# Mutations in a nanobody directed against thioredoxin

The target is thioredoxin from Alphaproteobacteria: MKEVTDATFKSEVLNSGKPVLVKFGAEWCGPCRMLAPILEEVLAAESANFGIVSVDVDNCPKISAEYGIQSLPTMILFKGGENVAQFMGMMQKEDVISRVKEVI

The starting nanobody, numbered sequentially along its chain, is: EVQLVESGGGLVQAGGSLRLSCAASGSFSLNGLSRWYRQAPGKQRELVASITAGNTINYVDSVKGRFTISRDNAENTLYLQMNSLKPEDTAVYYCWDADLSIGARFYWGQGTQVTVSS

In silico complex, binder last:
Amino acid sequence: MKEVTDATFKSEVLNSGKPVLVKFGAEWCGPCRMLAPILEEVLAAESANFGIVSVDVDNCPKISAEYGIQSLPTMILFKGGENVAQFMGMMQKEDVISRVKEVI
Amino acid sequence: EVQLVESGGGLVQAGGSLRLSCAASGSFSLNGLSRWYRQAPGKQRELVASITAGNTINYVDSVKGRFTISRDNAENTLYLQMNSLKPEDTAVYYCWDADLSIGARFYWGQGTQVTVSS
């Protein structure tokens, strides 16, 4: 799962040709560490339909502030450069897939 | 809504001292992971010091031995004691805190300016 930064967010997320699920996390966030392998499985199953990238809020203060991230983990779905859905907290693989596919 | 409010910044001569304070509004307790960050003009924001719920303390190398992070549970206040200040310590200093309960929420302060003149 690719990590994006304040410098690469526009090109990797906003200008992507397909929907991108952005996971906001941090090293100190236990649930974020548990979510990571779940999202790798989602990506493996769904890479044709949407991408998944990660943002570390400690390394990316500009993007985290811009989207008002105040709790972790938080996922934001971008479609055509627009924030079209947000999901907060732990989720299972099947829930991630179904929630994203309802919107794209 | 929780807000973190920094105070204690200002103008000081090189070699001087300042103590920054950070207080939380409402019923929020500063007892989780607390940090001080700073952002100098034209630079990225950097971590300066941190203190965990278990009271493990870390500093960036450039401030070790000069800065001390502390927390007063009775006052619900986070502090940064800054001694032997140098012109390169000039920055906006930000308080930051995370509630380490389930679903980790975190909060930024508005920042306080520290200016160190030679």

All structures and binding outcomes described here are computational predictions, not measurements.

## Lys35, Lys100 and Trp106

With lysine in place of both Arg35 and Leu100, and tryptophan in place of Phe106, the nanobody is predicted to bind far more weakly than the parent sequence, meaning the best design so far. In the parent, Arg35 of CDR1 forms a salt bridge with target Asp58, and Leu100 of CDR3 rests against target Trp28. Phe106, also in CDR3, contacts target Trp28, Val57, Ile69, Gln70 and Leu72, and makes a backbone hydrogen bond with that Gln70. The variant has no reliable pose, so its own contacts are unknown.

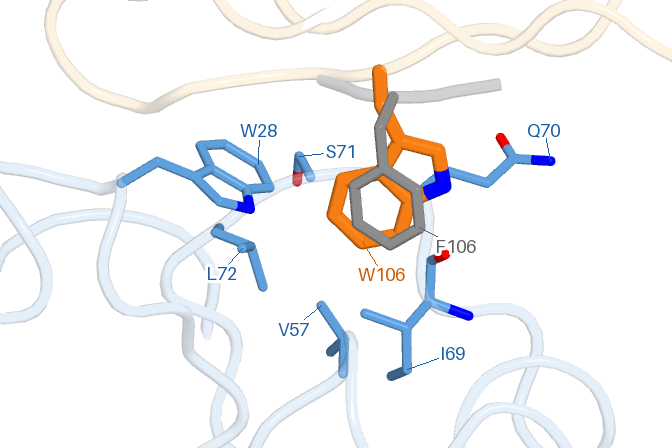
Tryptophan (orange) in place of Phe106 (gray), with target residues including Trp28, Ile69 and Leu72 (blue). Only one of the repeated predictions is pictured each time, with dashes for its possible hydrogen bonds; the text counts only contacts that most of the models share.

## His35, Thr104, His105 and Gln106

Histidine in place of Arg35 and Arg105, threonine in place of Ala104 and glutamine in place of Phe106 are expected to reduce affinity greatly. In the parent's CDR3, Ala104 touches target Trp28 and bonds backbone to backbone with target Leu72, while Arg105 lies against target Ser71. No dependable pose emerges, though shorter, mostly neutral histidine would probably struggle to keep the salt bridge.

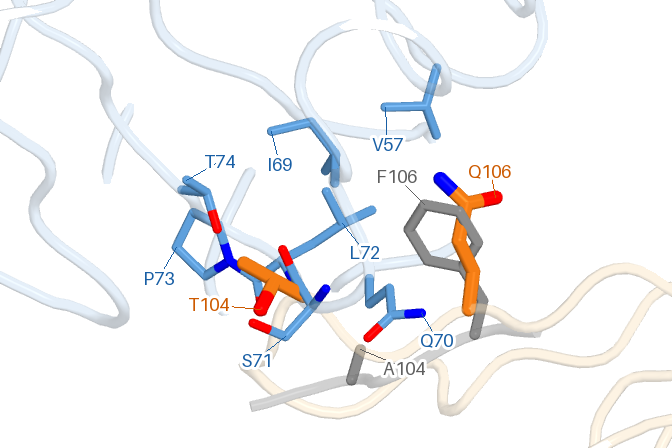
Gln106 and Thr104, overlaid on the parent's pose, near target Ile69, Gln70 and Leu72.

## Tyr96, Ser103 and Asn105

A variant with tyrosine in place of Trp96, serine in place of Gly103 and asparagine in place of Arg105 ranks far worse. The parent's Trp96 packs against target Trp28, whereas Gly103 only grazes target Ser71 and Leu72. A smaller ring may cover the target's tryptophan less well, but the pose is too uncertain to tell.

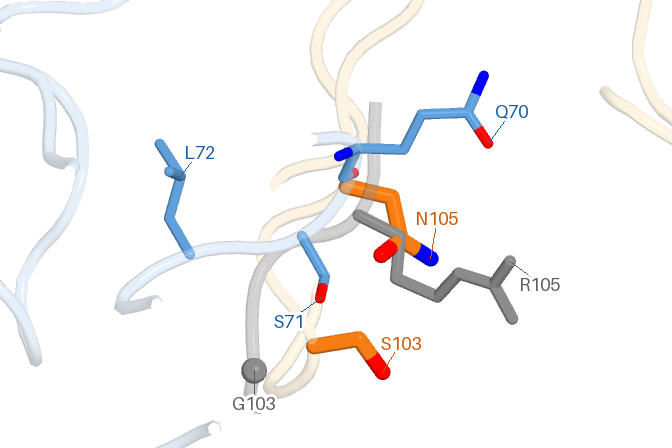
Asn105 and Ser103 beside target Gln70, Ser71 and Leu72.

## Met33 and Ser106

Methionine in place of Leu33 and serine in place of Phe106 sharply reduce predicted binding, leaving no credible pose. Both original side chains meet target Trp28, Leu33 doing so from CDR1. Small, polar serine probably leaves the surrounding nonpolar surface uncovered.

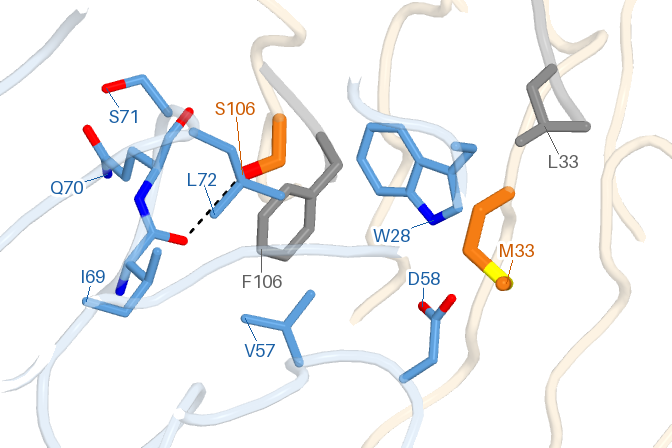
Ser106 and Met33 with target Trp28, Val57 and Ile69.

## Tyr35, Tyr96, Thr104 and Thr106

Tyrosine in place of Arg35 and Trp96, with threonine in place of Ala104 and Phe106, is predicted to diminish binding severely. The binding geometry is unresolved, but the variant gives up the charge that pairs with target Asp58 and alters three neighbors of target Trp28.

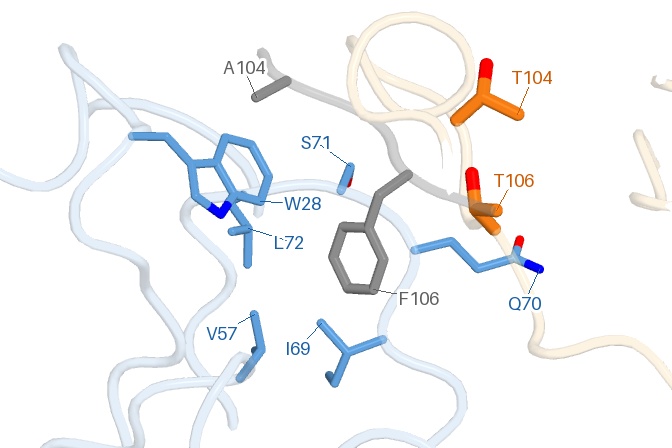
Thr106 and Thr104, superimposed on the parent's pose, with target Trp28 and Leu72.

## Asn105 and Gly106

Asparagine in place of Arg105 and glycine in place of Phe106 rank far worse, with no trustworthy pose. Glycine has no side chain to pack with, and its flexibility may loosen the backbone pairing with target Gln70.

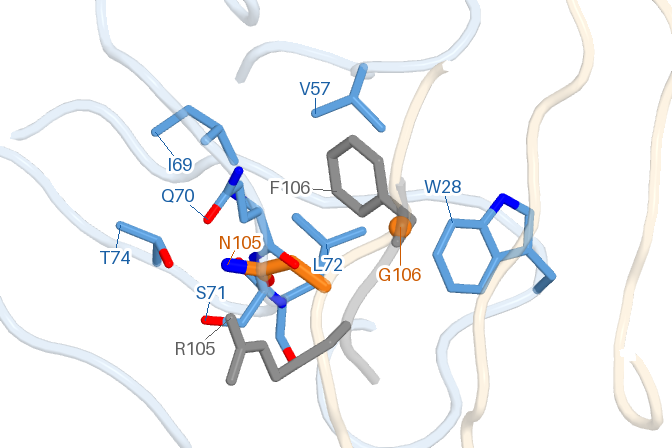
Gly106 and Asn105, laid over the parent's pose, near target Ile69, Gln70 and Ser71.

## Ser35, Asp103 and Leu106

Predicted binding is greatly reduced by serine in place of Arg35, aspartate in place of Gly103 and leucine in place of Phe106. Leucine preserves nonpolar character, but serine cannot form a salt bridge, and aspartate brings a charge to the interface's edge. With no settled pose, these effects cannot be separated.

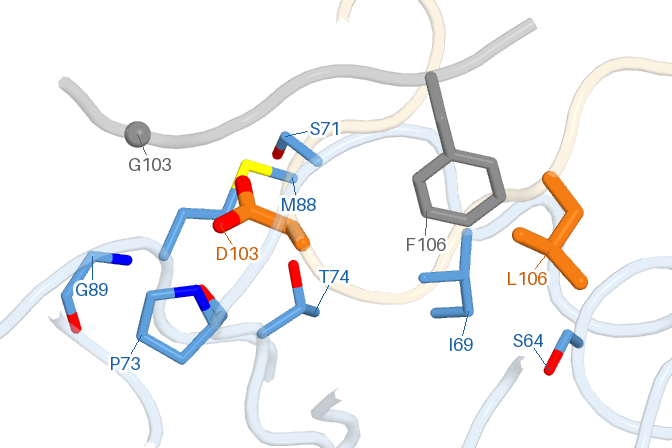
Leu106 and Asp103, overlaid on the parent's pose, with target Ile69, Ser71 and Gly89.

## Ile33 and Glu106

Isoleucine in place of Leu33 and glutamate in place of Phe106 are expected to reduce affinity sharply. The variant cannot be placed with confidence; burying a carboxylate beside target Trp28 and Leu72 would plausibly be costly.

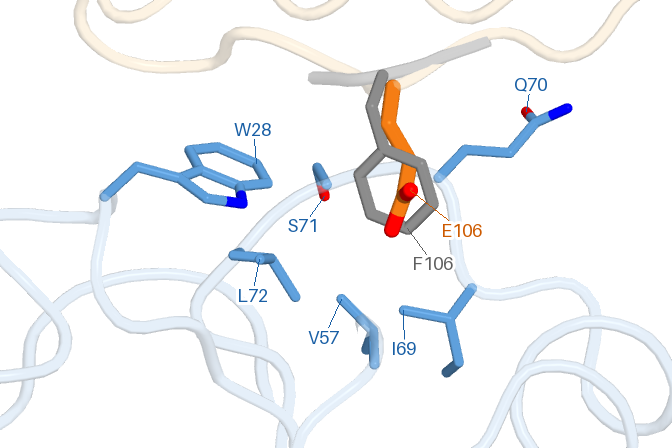
Glu106 among target Trp28, Val57, Ile69 and Leu72.

## Tyr102 and Val104

With tyrosine in place of Ile102 and valine in place of Ala104, the nanobody is predicted to bind more tightly. Ile102 has no stable target contact, whereas the tyrosine reaches target Met90. Valine keeps alanine's contact with target Trp28 and its backbone bond, and adds packing against target Cys29, Pro31 and Leu72. Both CDR3 mutations cover more nonpolar surface, so either could contribute. This variant becomes the parent sequence.

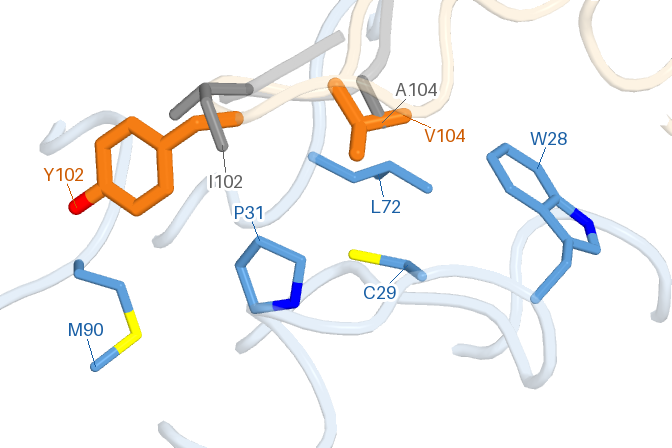
Val104 and Tyr102 with target Trp28, Cys29, Pro31, Leu72 and Met90.

## Pro102, Ala104 and Leu106

Proline in place of Tyr102, alanine in place of Val104 and leucine in place of Phe106 rank far worse, yielding no reliable pose. The side chains that reach target Met90 and Pro31 are gone, and proline may also distort CDR3.

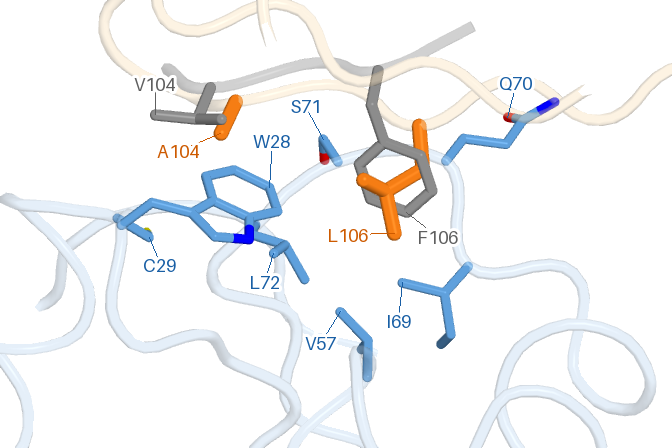
Leu106 and Ala104 near target Trp28, Cys29 and Leu72.

## Gly101 and Ile103

Glycine in place of Ser101 and isoleucine in place of Gly103 leave predicted binding essentially unchanged. Gly101 brushes target Pro31, where serine had no steady contact, and Ile103 packs against target Gly89. However, Val104 loses target Pro31 and Arg105 loses target Ser71, perhaps cancelling the gain. The parent is retained.

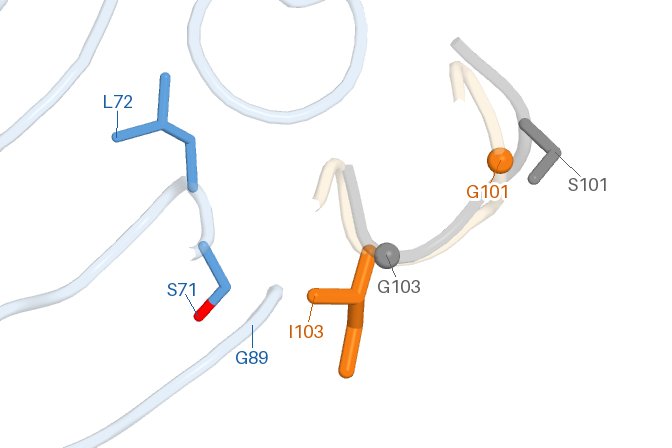
Ile103 and Gly101 with target Ser71, Leu72 and Gly89.

## Ser53, Gly101 and Ile103

Serine in place of Ala53, again with glycine in place of Ser101 and isoleucine in place of Gly103, ranks about level with the parent. Position 53, in CDR2, makes no lasting contact as either residue. Gly101 again brushes target Pro31, and Ile103 only skims target Ser71, Leu72 and Gly89.

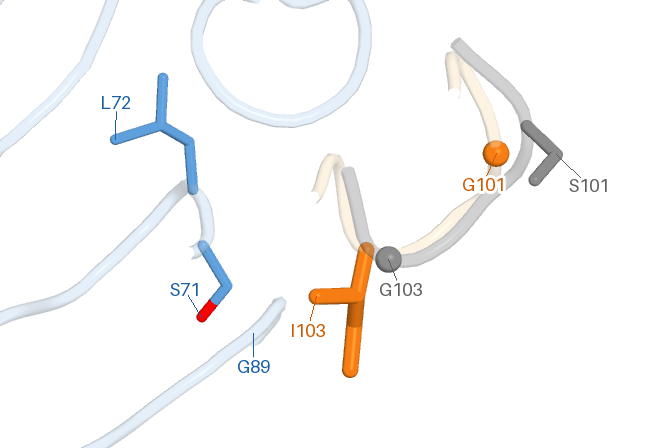
Ile103 and Gly101 beside target Ser71, Leu72 and Gly89.

## Ile28 and Ile103

Isoleucine in place of both the nanobody's Phe28 and Gly103 is predicted to diminish binding. Position 28, in CDR1, has no steady target contact before or after, and Ile103 merely grazes target Ser71 and Leu72. The contacts do not explain the decline.

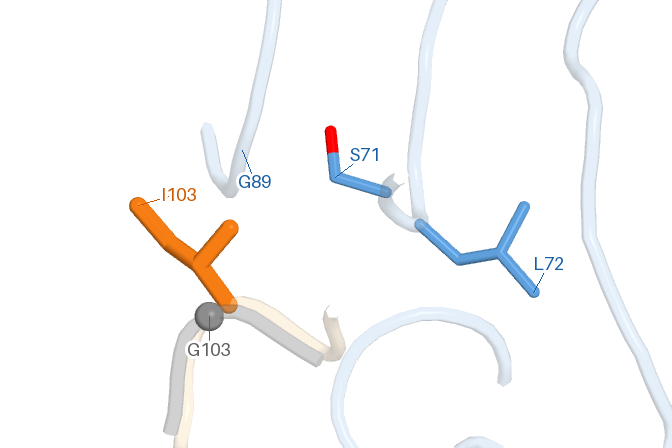
Ile103 near target Ser71, Leu72 and Gly89.

## Asp52, Gln99, Ile103 and Leu106

Aspartate in place of Thr52, glutamine in place of Asp99, isoleucine in place of Gly103 and leucine in place of Phe106 are expected to enhance affinity greatly. Positions 52 (CDR2) and 99 (CDR3) remain without steady target contacts. Ile103 now packs against target Ser71 and Gly89, while Arg105 loses its packing on that serine. Leu106 gives up target Ile69 and Ser71 but keeps Trp28, Gln70, Leu72 and the backbone bond, so an aromatic ring appears dispensable.

Ile103 and Leu106 have each appeared in variants that bring no gain. The benefit may therefore lie in their combination, or in indirect effects of the other two mutations. All four pass into the new parent sequence.

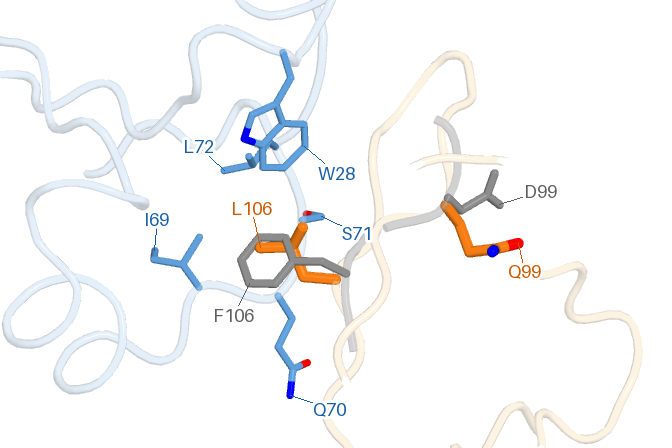
Leu106 and Gln99 with target Trp28, Gln70 and Leu72.

## Gln33 and Pro104

Glutamine in place of Leu33 and proline in place of Val104 greatly reduce predicted binding. No pose is dependable, but glutamine would put a polar group against target Trp28, and proline lacks the amide hydrogen that the backbone pairing with target Leu72 may require.

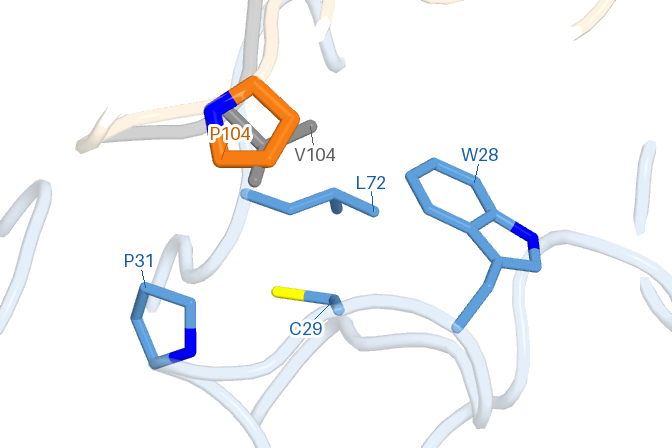
Pro104 with target Trp28, Cys29, Pro31 and Leu72.

## Ser53, Pro100 and Gly101

Serine in place of Ala53, proline in place of Leu100 and glycine in place of Ser101 are predicted to boost binding. Ser53 makes no steady contact, and position 101 still only brushes target Pro31. Position 100 loses target Trp28 and Val104 loses its packing on target Leu72, yet Tyr102 gains a hydrogen bond to the backbone of target Met90. The proline and glycine may reshape CDR3 to permit that bond. This variant becomes the parent sequence.

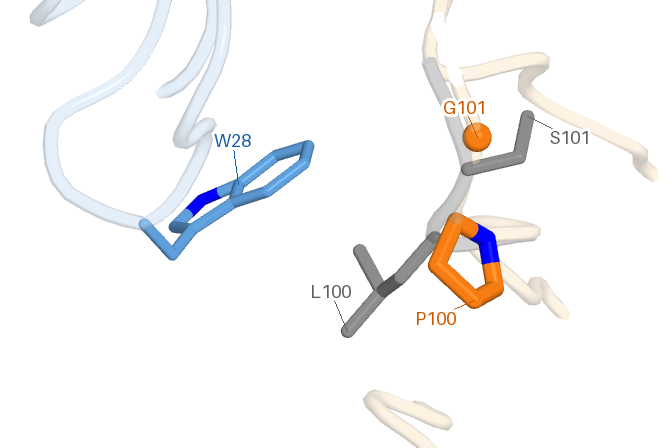
Pro100 and Gly101 near target Trp28.

## Ile33, Tyr105 and Phe106

Isoleucine in place of Leu33, tyrosine in place of Arg105 and phenylalanine in place of Leu106 rank far worse. Ile33 still meets target Trp28, and Tyr105 packs against target Ser71, which arginine only grazed. Phe106 gains target Ile69 and Ser71 but loses Trp28. Meanwhile, Tyr102 loses its hydrogen bond and Ile103 its contact with target Ser71, suggesting that the two rings displace the loop. The parent is retained.

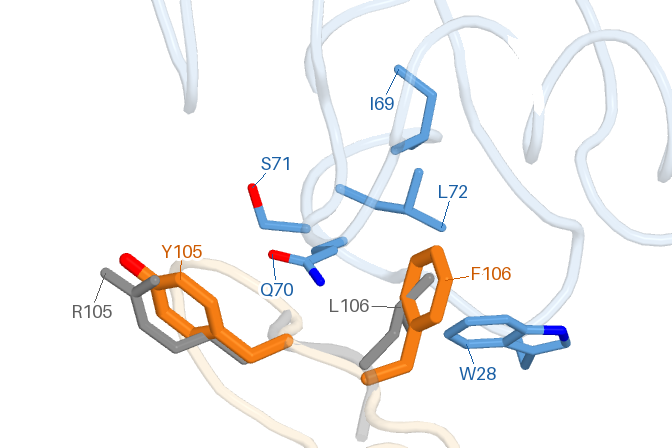
Phe106 and Tyr105 with target Trp28, Ile69, Gln70, Ser71 and Leu72.

## What thioredoxin wants from a binder

The best design overall, predicted with a confident interface and ranked far better than the start, is: EVQLVESGGGLVQAGGSLRLSCAASGSFSLNGLSRWYRQAPGKQRELVASIDSGNTINYVDSVKGRFTISRDNAENTLYLQMNSLKPEDTAVYYCWDAQPGYIVRLYWGQGTQVTVSS

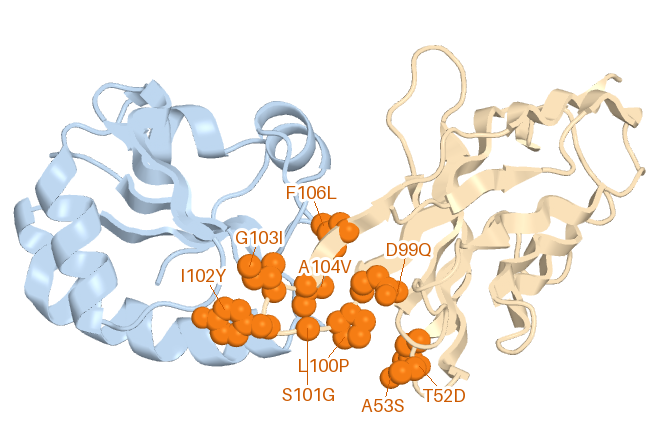
The final complex, with the target pale blue, the nanobody pale orange and side chains that differ from the start as orange spheres.

The predictions favor nonpolar side chains around target Trp28, supplied by Leu33, Trp96, Ala98 and Leu106. They also favor a CDR3 whose backbone pairs with target Leu72 and Gln70, through positions 104 and 106. Along that loop, compact, branched Val104 meets target Cys29 and Pro31, Ile103 covers target Ser71 and Gly89, and Tyr102 offers target Met90 both packing and a hydrogen bond. Outside it, Arg35 pairs with target Asp58, and framework Gln44 rests against target Lys62.

The predictions disfavor variants with tiny, polar or charged residues at 106, tryptophan there, or threonine or proline at 104. Every variant replacing Leu33, Arg35, Trp96 or Arg105 also ranks far worse, although these mutations always come with others and none is individually shown to be responsible. Added contacts alone are a poor guide: the favored combinations extend CDR3 toward target Gly89 and Met90 while preserving both backbone bonds and the salt bridge.